The target was a YlxR domain-containing protein from Actinomycetes: MHTSHGQPTRTCVGCRRTDSRSALLRVVAETDEAGVIRLSPDPRRCLPGRGAWLHPTGDCLEQALRRRAFGRALRVGAAPDPAAVTAYVEGLDQTTS

The starting binder was a nanobody, numbered sequentially along its chain: EVQLVESGGGVVQPGGSLRLSCAASGFTFSDSAMSWVRQAPGKGPEWVSWIGPKGGLAFYADSVKGRFTISRDNSKNTLYLQMNSLRPEDTALYYCATDEGFSGSFKSSSQGTLVTVSS

Modelled complex:
């Protein structure tokens, strides 16, 4: 809750550019009952824990996955499963683009 | 148990085309991202392509980009790889894989499908 400027910005883990927080998708790591670490899209910014930020586009998602950026940004040791975030971005291409 | 069965391989001339299929069972196919991986004789595995659960996003290794097309039919639990403009360096055993069953897929029954590109 730092109030030193008017609009919060975050850095996309895919392209490494900064943008307004409203232009980026928050992504968190969640561990399921079997111990599998999965990426969860958090468009409402309501999920607890450390977040990573992503332009919700195929290009930025691809860059983030190839660079293993989510594991680093979220401080998880294994590469997390990206299926849910991928499905979310896929859905935006059909409704927002 | 996760089962992945590849088919569609064969011998083809350089410049030719093949379409590979991967029949999946034992997991919720439509919730899983899927990959094609290949292994040339005497070499380690090489990732080829990846497709998201809905089939709306696909990524490719630079060596195949523009020549290969990954697709899926979630109603048939089937993954595809259309391979065009084939080159001798594409010769390999091709496997499909899932994040949930990658190591198990190599153990269970997956033998891959052999693609040989020779003049």
């Amino acid at each position: 809750m730092h109030t030193s400027h008017g609009q919060p910005t975050r850095t996309c883990v895919g392209c490494r550019r900064t943008d307004s927080r409203s232009a980026l998708l928050r992504v968190v790591a969640e561990t399921d009952e079997a111990g599998v670490i999965r990426l969860s899209p958090d468009p409402r910014r309501c999920l607890p824990g450390r977040g990573a930020w992503l332009h919700p586009t195929g290009d930025c998602l691809e860059q983030a996955l190839r660079r293993r950026a989510f594991g680093r940004a979220l401080r998880v040791g294994a590469a997390p499963d990206p299926a849910a975030v991928t499905a979310y971005v896929e859905g935006l291409d059909q409704t927002t683009s | 148990e996760v089962q992945l069965v590849e088919s569609g391989g064969g011998v083809v001339q350089p410049g030719g085309s093949l379409r590979l299929s991967c029949a999946a069972s034992g997991f919720t196919f439509s919730d899983s991202a899927m990959s094609w991986v290949r292994q040339a004789p005497g070499k380690g595995p090489e990732w080829v392509s990846w497709i998201g659960p809905k089939g709306g996003l696909a990524f490719y290794a630079d060596s195949v980009k523009g020549r290969f097309t990954i697709s899926r039919d979630n109603s048939k639990n089937t993954l595809y790889l259309q391979m065009n403009s084939l080159r001798p360096e594409d010769t390999a055993l091709y496997y499909c894989a899932t994040d949930e069953g990658f190591s198990g897929s190599f153990k269970s029954s997956s033998q891959g499908t052999l693609v040989t590109v020779s003049s």

Every structure and binding outcome here came from a computer prediction, and none was measured in the laboratory.

The first mutant put methionine in place of the binder's Leu57, which lay against the target's Gly58, Val89 and Glu90 and hydrogen-bonded to Glu90 through its backbone. Against the starting design, which served as the baseline, the swap was predicted to leave a far poorer binder. No reliable bound arrangement emerged. Both residues are hydrophobic, so the likely issue was shape: a long, flexible methionine may have filled the site less snugly than a branched leucine.

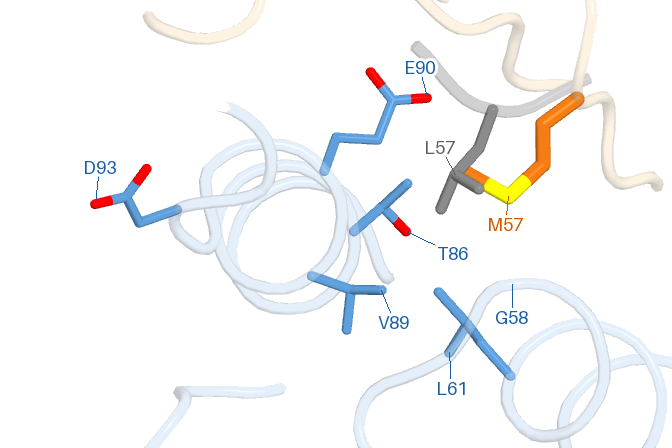
Methionine in place of Leu57 near the target's Gly58, Val89 and Glu90, with the old side chain gray, the new one orange and target residues blue. Only one of the repeated predictions is pictured each time, with dashes for its possible hydrogen bonds; the text counts only contacts that most of the models share.

The next mutant had isoleucine in place of the binder's Gly56, whose only contact was a hydrogen bond from its backbone to the target's Glu90. With this swap included, the nanobody was expected to outbind the baseline by a wide margin. Ile56 kept the bond and laid its side chain against the target's Glu90 and Gln94. Elsewhere, the binder's Asp99 no longer sat near the like-charged target Asp81. Glutamate and glutamine have nonpolar stems beneath their polar tips, and covering these probably helped. This mutant became the baseline.

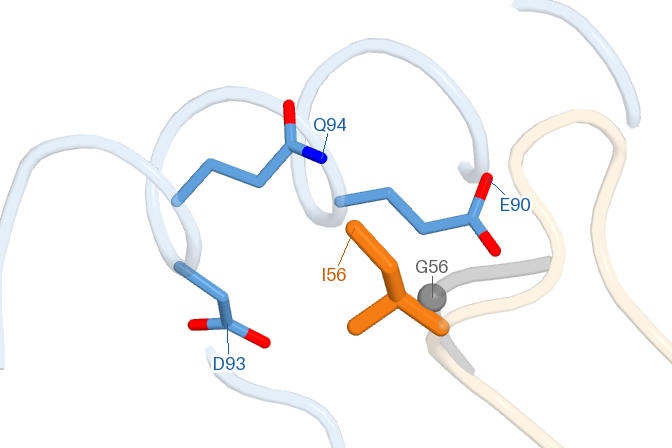
Isoleucine in place of Gly56, with the target's Glu90, Asp93 and Gln94.

Asparagine was then tried in place of the binder's Phe59, whose ring rested on the target's Glu62. The binding prediction was a large loss, and the nanobody could not be placed on the target with confidence. A small polar amide presumably could not replace the broad packing surface of the ring.

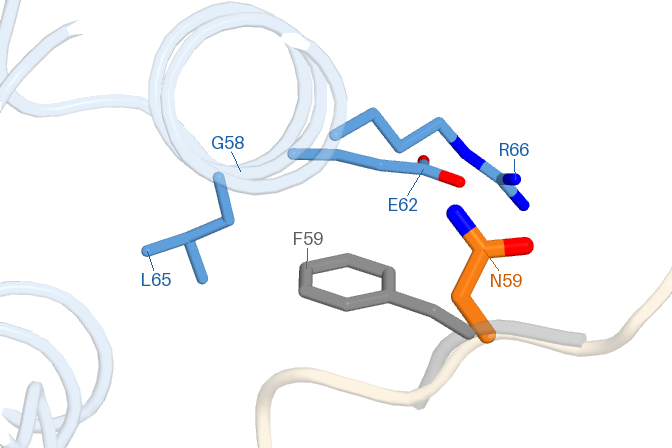
Asparagine in place of Phe59, with the target's Glu62, Leu65 and Arg66.

Three binder swaps came together: alanine in place of Pro53, methionine in place of Ile56 and valine in place of Phe102. On the target, the proline had touched Ala83, Thr86 and Ala87, the isoleucine Glu90 and Gln94, and the phenylalanine Leu65 and Arg66. Built into the baseline, the trio greatly loosened predicted binding, leaving no dependable complex. Several packing surfaces changed at once, so no single swap could be blamed.

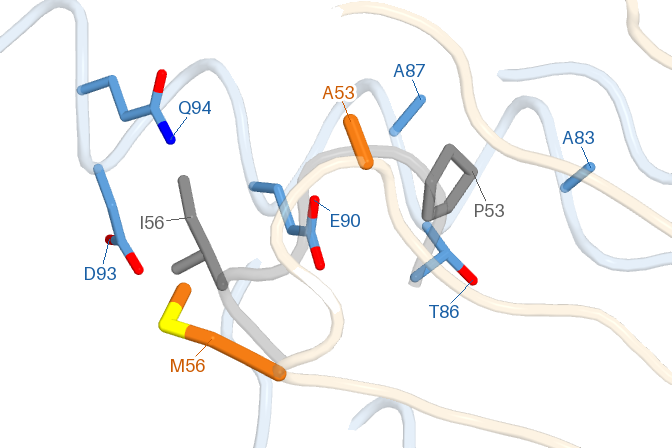
Alanine in place of Pro53 and methionine in place of Ile56, with the target's Ala83, Thr86, Glu90 and Gln94.

Another mutant carried asparagine in place of the binder's Gly52, which only grazed the target's Thr86 and Glu90. In the computed binding comparison, the advantage went heavily to the baseline. The mutant found no well-defined position on the target. Glycine takes up little room and allows unusual backbone angles, and either property may have let the neighboring loop residues reach their partners.

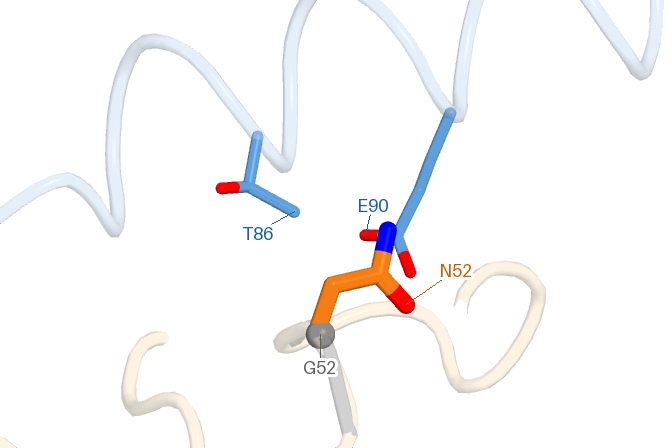
Asparagine in place of Gly52, with the target's Thr86 and Glu90.

The binder next received glycine in place of Asp31, valine in place of Ala33 and leucine in place of Lys54. The aspartate and alanine had merely brushed the target's Ala83, while the lysine lay along the target's Ala87 and Glu90, its backbone bonded to the latter. The nanobody carrying these swaps outperformed the baseline in predicted binding.

Val33 now packed against the target's Ala83, Leu54 kept the lysine's contacts, and Gly31 remained marginal. The binder's Glu100 also lost a close approach to the like-charged target Asp81. Fuller nonpolar contact and less repulsion were plausible reasons, though the swaps were not tested separately. All three joined Ile56 in the new baseline.

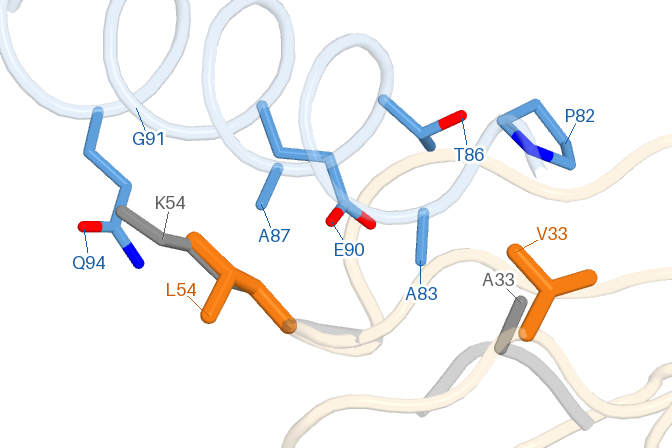
Leucine in place of Lys54 and valine in place of Ala33, with the target's Ala83, Ala87 and Glu90.

Serine then went in place of the binder's Glu100, by now only in faint contact with the target's Asp81. Against the baseline, the swap was predicted to leave binding about the same. Ser100 made no lasting contact, suggesting that this position offered little to gain or lose. The baseline kept its glutamate.

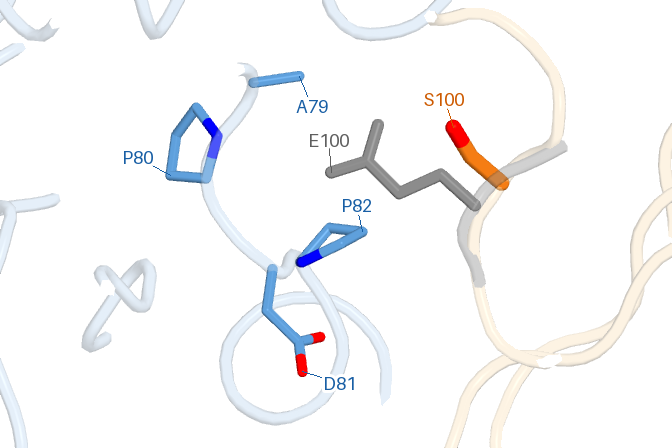
Serine in place of Glu100, with the target's Ala79, Pro80, Asp81 and Pro82.

The following mutant had asparagine in place of the binder's Phe102, which had no consistent target contact in this baseline. With the swap present, the nanobody was expected to bind far less well. Asn102 made no stable contact either, but the binder shifted. Its Trp50 moved from the target's Thr86 to Pro82, its Phe59 reached target Leu61, and its Asp62 formed a salt bridge with target Arg66. Meanwhile, its Trp47 left Arg66 and its Pro53 left target Ala83. Direct contacts at position 102 did not explain the loss; the ring may have supported the binding surface indirectly.

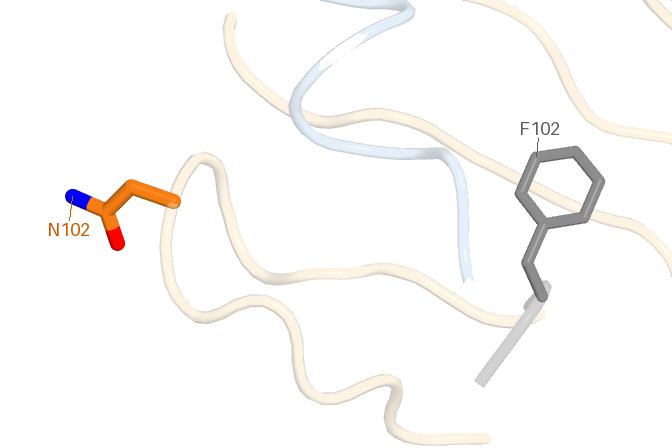
Asparagine in place of Phe102, with no target residue near enough to be drawn.

Next came aspartate in place of Gly52, arginine in place of Leu54 and valine in place of Gly104. Of these binder residues, Gly52 had skimmed the target's Thr86 and Glu90, Leu54 had covered its Ala87 and Glu90, and Gly104 had just reached its Arg68. The computed verdict on binding was a large loss, with no trustworthy complex. Crowding at position 52 would fit the earlier asparagine result there, although the other swaps could have contributed.

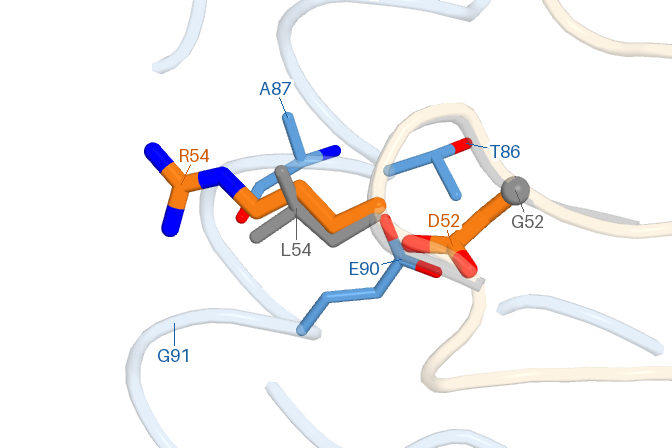
Arginine in place of Leu54 and aspartate in place of Gly52, with the target's Thr86, Ala87 and Glu90.

Arginine was tried in place of the binder's Leu57, the residue seated against the target's Gly58, Val89 and Glu90. Introduced into the baseline, it sharply weakened modelled binding, and the nanobody's placement became uncertain. A positive charge might seem to suit this acidic neighborhood, but, as with methionine, the site appeared to prefer leucine's compact nonpolar shape to a longer chain.

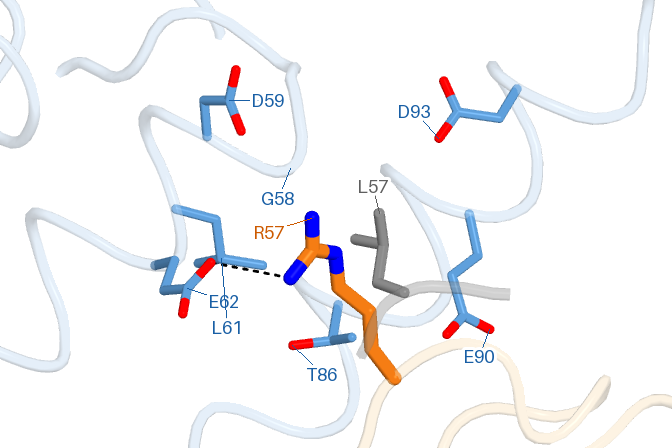
Arginine in place of Leu57, with the target's Gly58, Asp59, Glu62 and Glu90.

Alanine then stood in place of the binder's Phe59, which leaned on the target's Glu62. Between mutant and baseline, predicted binding strongly favored the baseline. No convincing bound structure remained. Since a small nonpolar residue fared as poorly as the polar asparagine, the ring's size and flat face were probably what mattered.

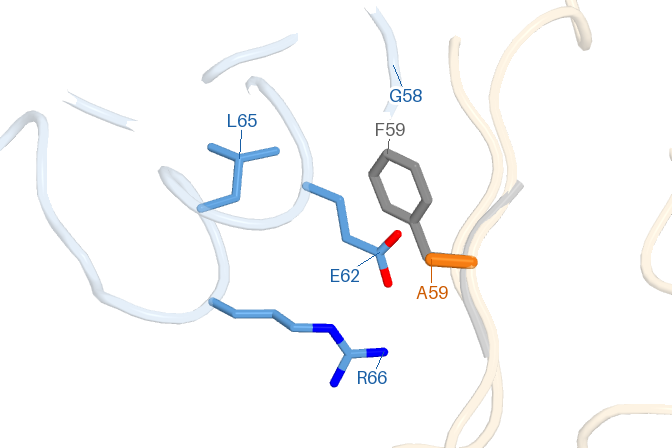
Alanine in place of Phe59, with the target's Glu62, Leu65 and Arg66.

Another mutant combined lysine in place of Leu54, isoleucine in place of Leu57 and leucine in place of Phe102. The binder's two original leucines had together covered the target's Gly58, Ala87, Val89 and Glu90, while its phenylalanine had no regular target partner. The nanobody carrying this set fell far short of the baseline in computed binding.

Ile57 kept the leucine's contacts, and Lys54 held the target's Glu90 but not Ala87. The binder shifted, gaining packing on the target's Leu61, Leu65 and Pro82, while its Trp47, Trp50 and Pro53 lost hold of target Arg66, Thr86 and Ala83, respectively. The resemblance to the shift with asparagine at position 102 hinted at a shared cause, without isolating it.

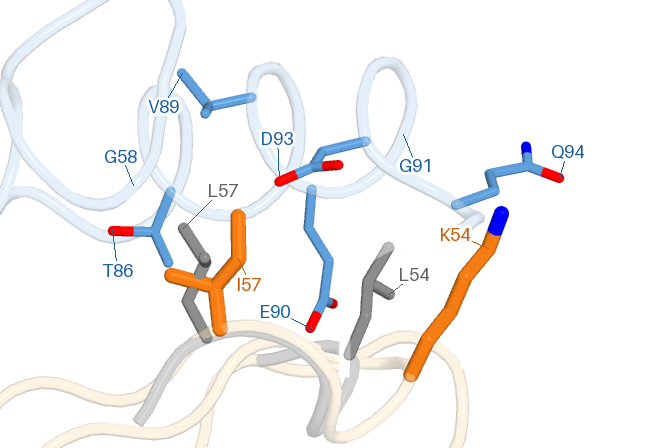
Isoleucine in place of Leu57 and lysine in place of Leu54, with the target's Gly58, Val89 and Glu90.

Histidine went in place of the binder's Pro53, which nestled against the target's Ala83, Thr86 and Ala87. Relative to the baseline, the swap was predicted to yield a much weaker binder, and no contacts could be reliably assigned. Proline's small, rigid ring probably both shaped the loop and fitted close to these short helical side chains, where histidine would have been bulky.

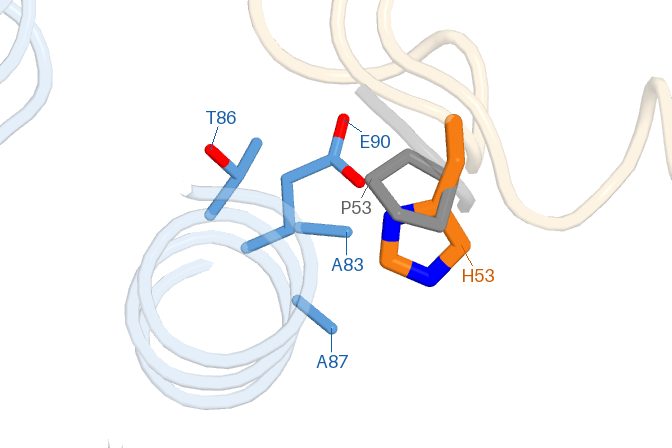
Histidine in place of Pro53, with the target's Ala83, Thr86 and Ala87.

Histidine was also tried in place of the binder's Gly52, which lightly touched the target's Thr86 and Glu90. As long as it carried this swap, the nanobody was expected to trail the baseline badly in binding. It settled into no clear bound position. Two different side chains had now fared poorly here on their own, suggesting that the loop needed glycine's small size or backbone freedom.

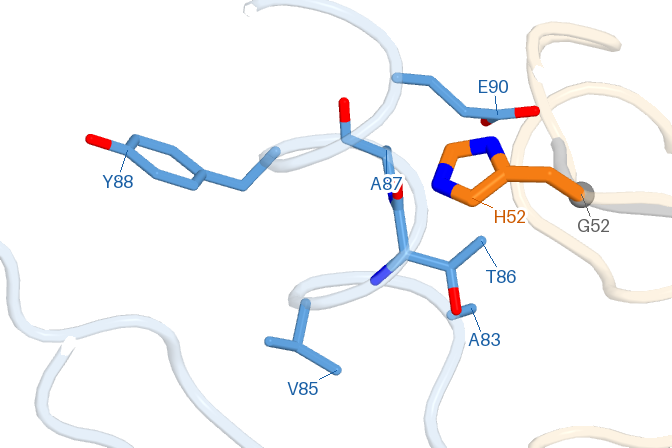
Histidine in place of Gly52, with the target's Ala83, Thr86, Ala87 and Glu90.

A further mutant put histidine in place of the binder's Gly55, whose backbone hydrogen-bonded to the target's Glu90. The prediction for binding was a steep loss. His55 kept the bond, although the binder's Pro53 came away from the target's Ala87. So modest a change in contacts hardly explained the result; perhaps the turn needed a backbone conformation that glycine adopts more easily.

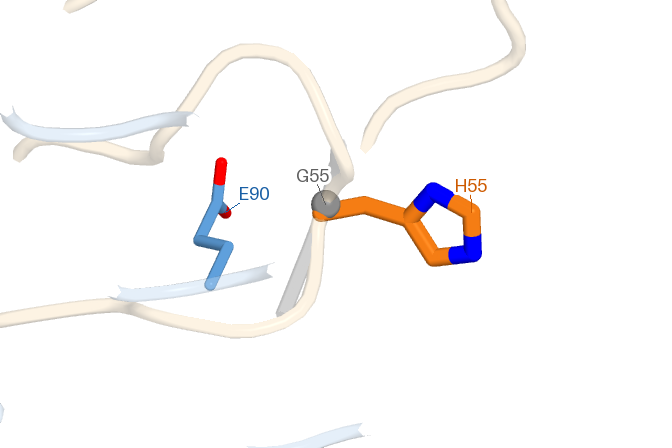
Histidine in place of Gly55, with the target's Glu90.

The binder then took alanine in place of Pro53, aspartate in place of Leu54 and leucine in place of Glu100. On the target, the proline had met Ala83, Thr86 and Ala87, the original leucine Ala87 and Glu90, and the glutamate, faintly, Asp81. Added to the baseline, these swaps greatly loosened predicted binding.

The nanobody docked differently. The backbone of Ala53 bonded to the target's Glu62, Asp54 sat near that same acid while forming a salt bridge with target Arg66, and Leu100 had no persistent contact. The altered loop may no longer have suited its original helix, but each swap's share was unknown.

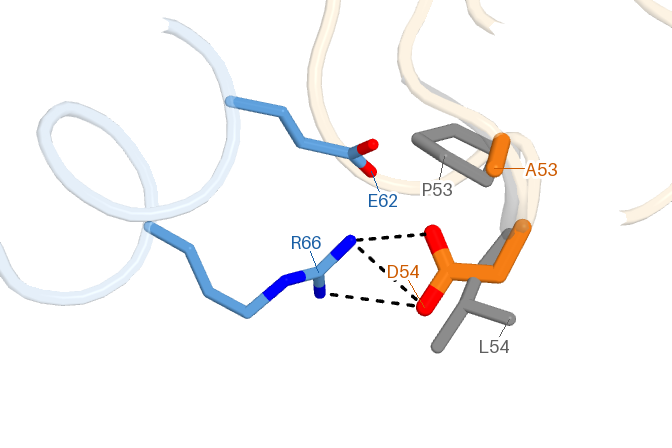
Alanine in place of Pro53 and aspartate in place of Leu54, with the target's Glu62 and Arg66.

Phenylalanine in place of Gly52 was combined with arginine in place of Gly55 and methionine in place of Phe102. In the binder, Gly52 had brushed the target's Thr86 and Glu90, Gly55 had bonded to that glutamate, and Phe102 had lacked a firm target contact. Modelled binding gave the baseline a large advantage, and the mutant's docking was unresolved. Both glycines had been sensitive to single swaps, so their removal was a likely contributor.

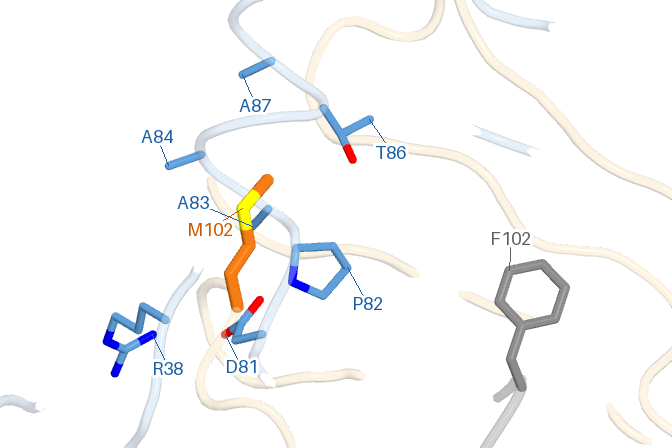
Methionine in place of Phe102, with the target's Asp81, Pro82 and Ala83.

Another mutant had glutamine in place of Pro53, tyrosine in place of Leu57 and leucine in place of Phe102. The binder's Pro53 had rested on the target's Ala83, Thr86 and Ala87, and its Leu57 on target Gly58, Val89 and Glu90, while Phe102 had no sustained contact. The nanobody bearing these swaps was predicted to bind far more weakly than the baseline, and it gave no credible complex. Larger, more polar residues at two closely fitted positions probably disturbed the packing, though the effects could not be separated.

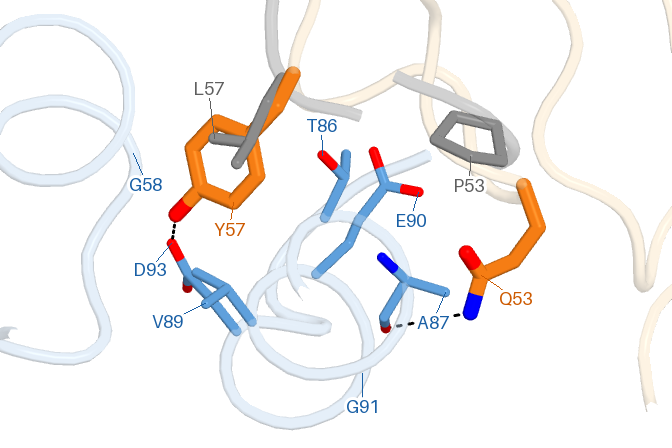
Tyrosine in place of Leu57 and glutamine in place of Pro53, with the target's Gly58, Thr86, Ala87 and Glu90.

The best design overall carried glycine in place of Asp31, valine in place of Ala33, leucine in place of Lys54 and isoleucine in place of Gly56. It was predicted to bind far better than the start, with a confidently modelled interface.

Its sequence was: EVQLVESGGGVVQPGGSLRLSCAASGFTFSGSVMSWVRQAPGKGPEWVSWIGPLGILAFYADSVKGRFTISRDNSKNTLYLQMNSLRPEDTALYYCATDEGFSGSFKSSSQGTLVTVSS

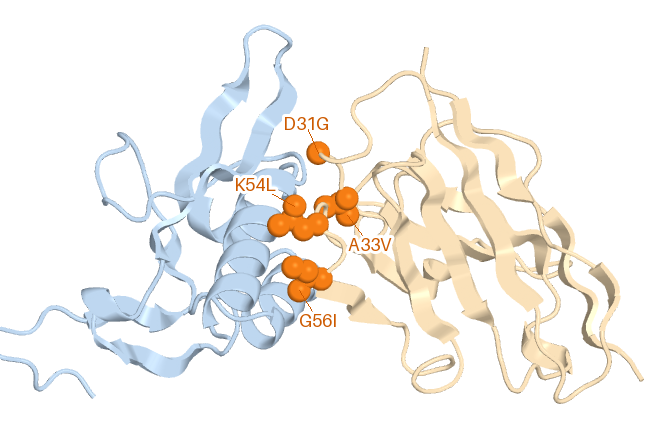
The whole final complex, with the target pale blue, the binder pale orange and the side chains that differ from the start as orange spheres.

The predictions favored a binder that held the target's Glu90 with backbone hydrogen bonds from positions 54 to 57 and surrounded it with branched nonpolar side chains. Isoleucine at 56, reaching the target's Gln94, gave the only gain traceable to a single swap. Leucine was preferred at 57, a compact proline at 53 against the target's Ala83, Thr86 and Ala87, and a phenylalanine ring at 59 over the target's Glu62. Gly31, Val33 and Leu54 were favored as a group. Around this core, the binder's Trp50 covered target Leu65 and Thr86, its Trp47 and the backbone of its Tyr60 engaged target Arg66, and the backbone of its Ser103 bonded to target Arg68, though none of these positions was varied.

The predictions also favored keeping the binder's Gly52, Gly55 and Phe102, which mattered more than their contacts suggested, whereas position 100 accepted either glutamate or serine. The changes to avoid were added side chains at 52 or 55, bulk at 53, long flexible or charged residues at 57, and removal of the aromatic ring at 59 or 102.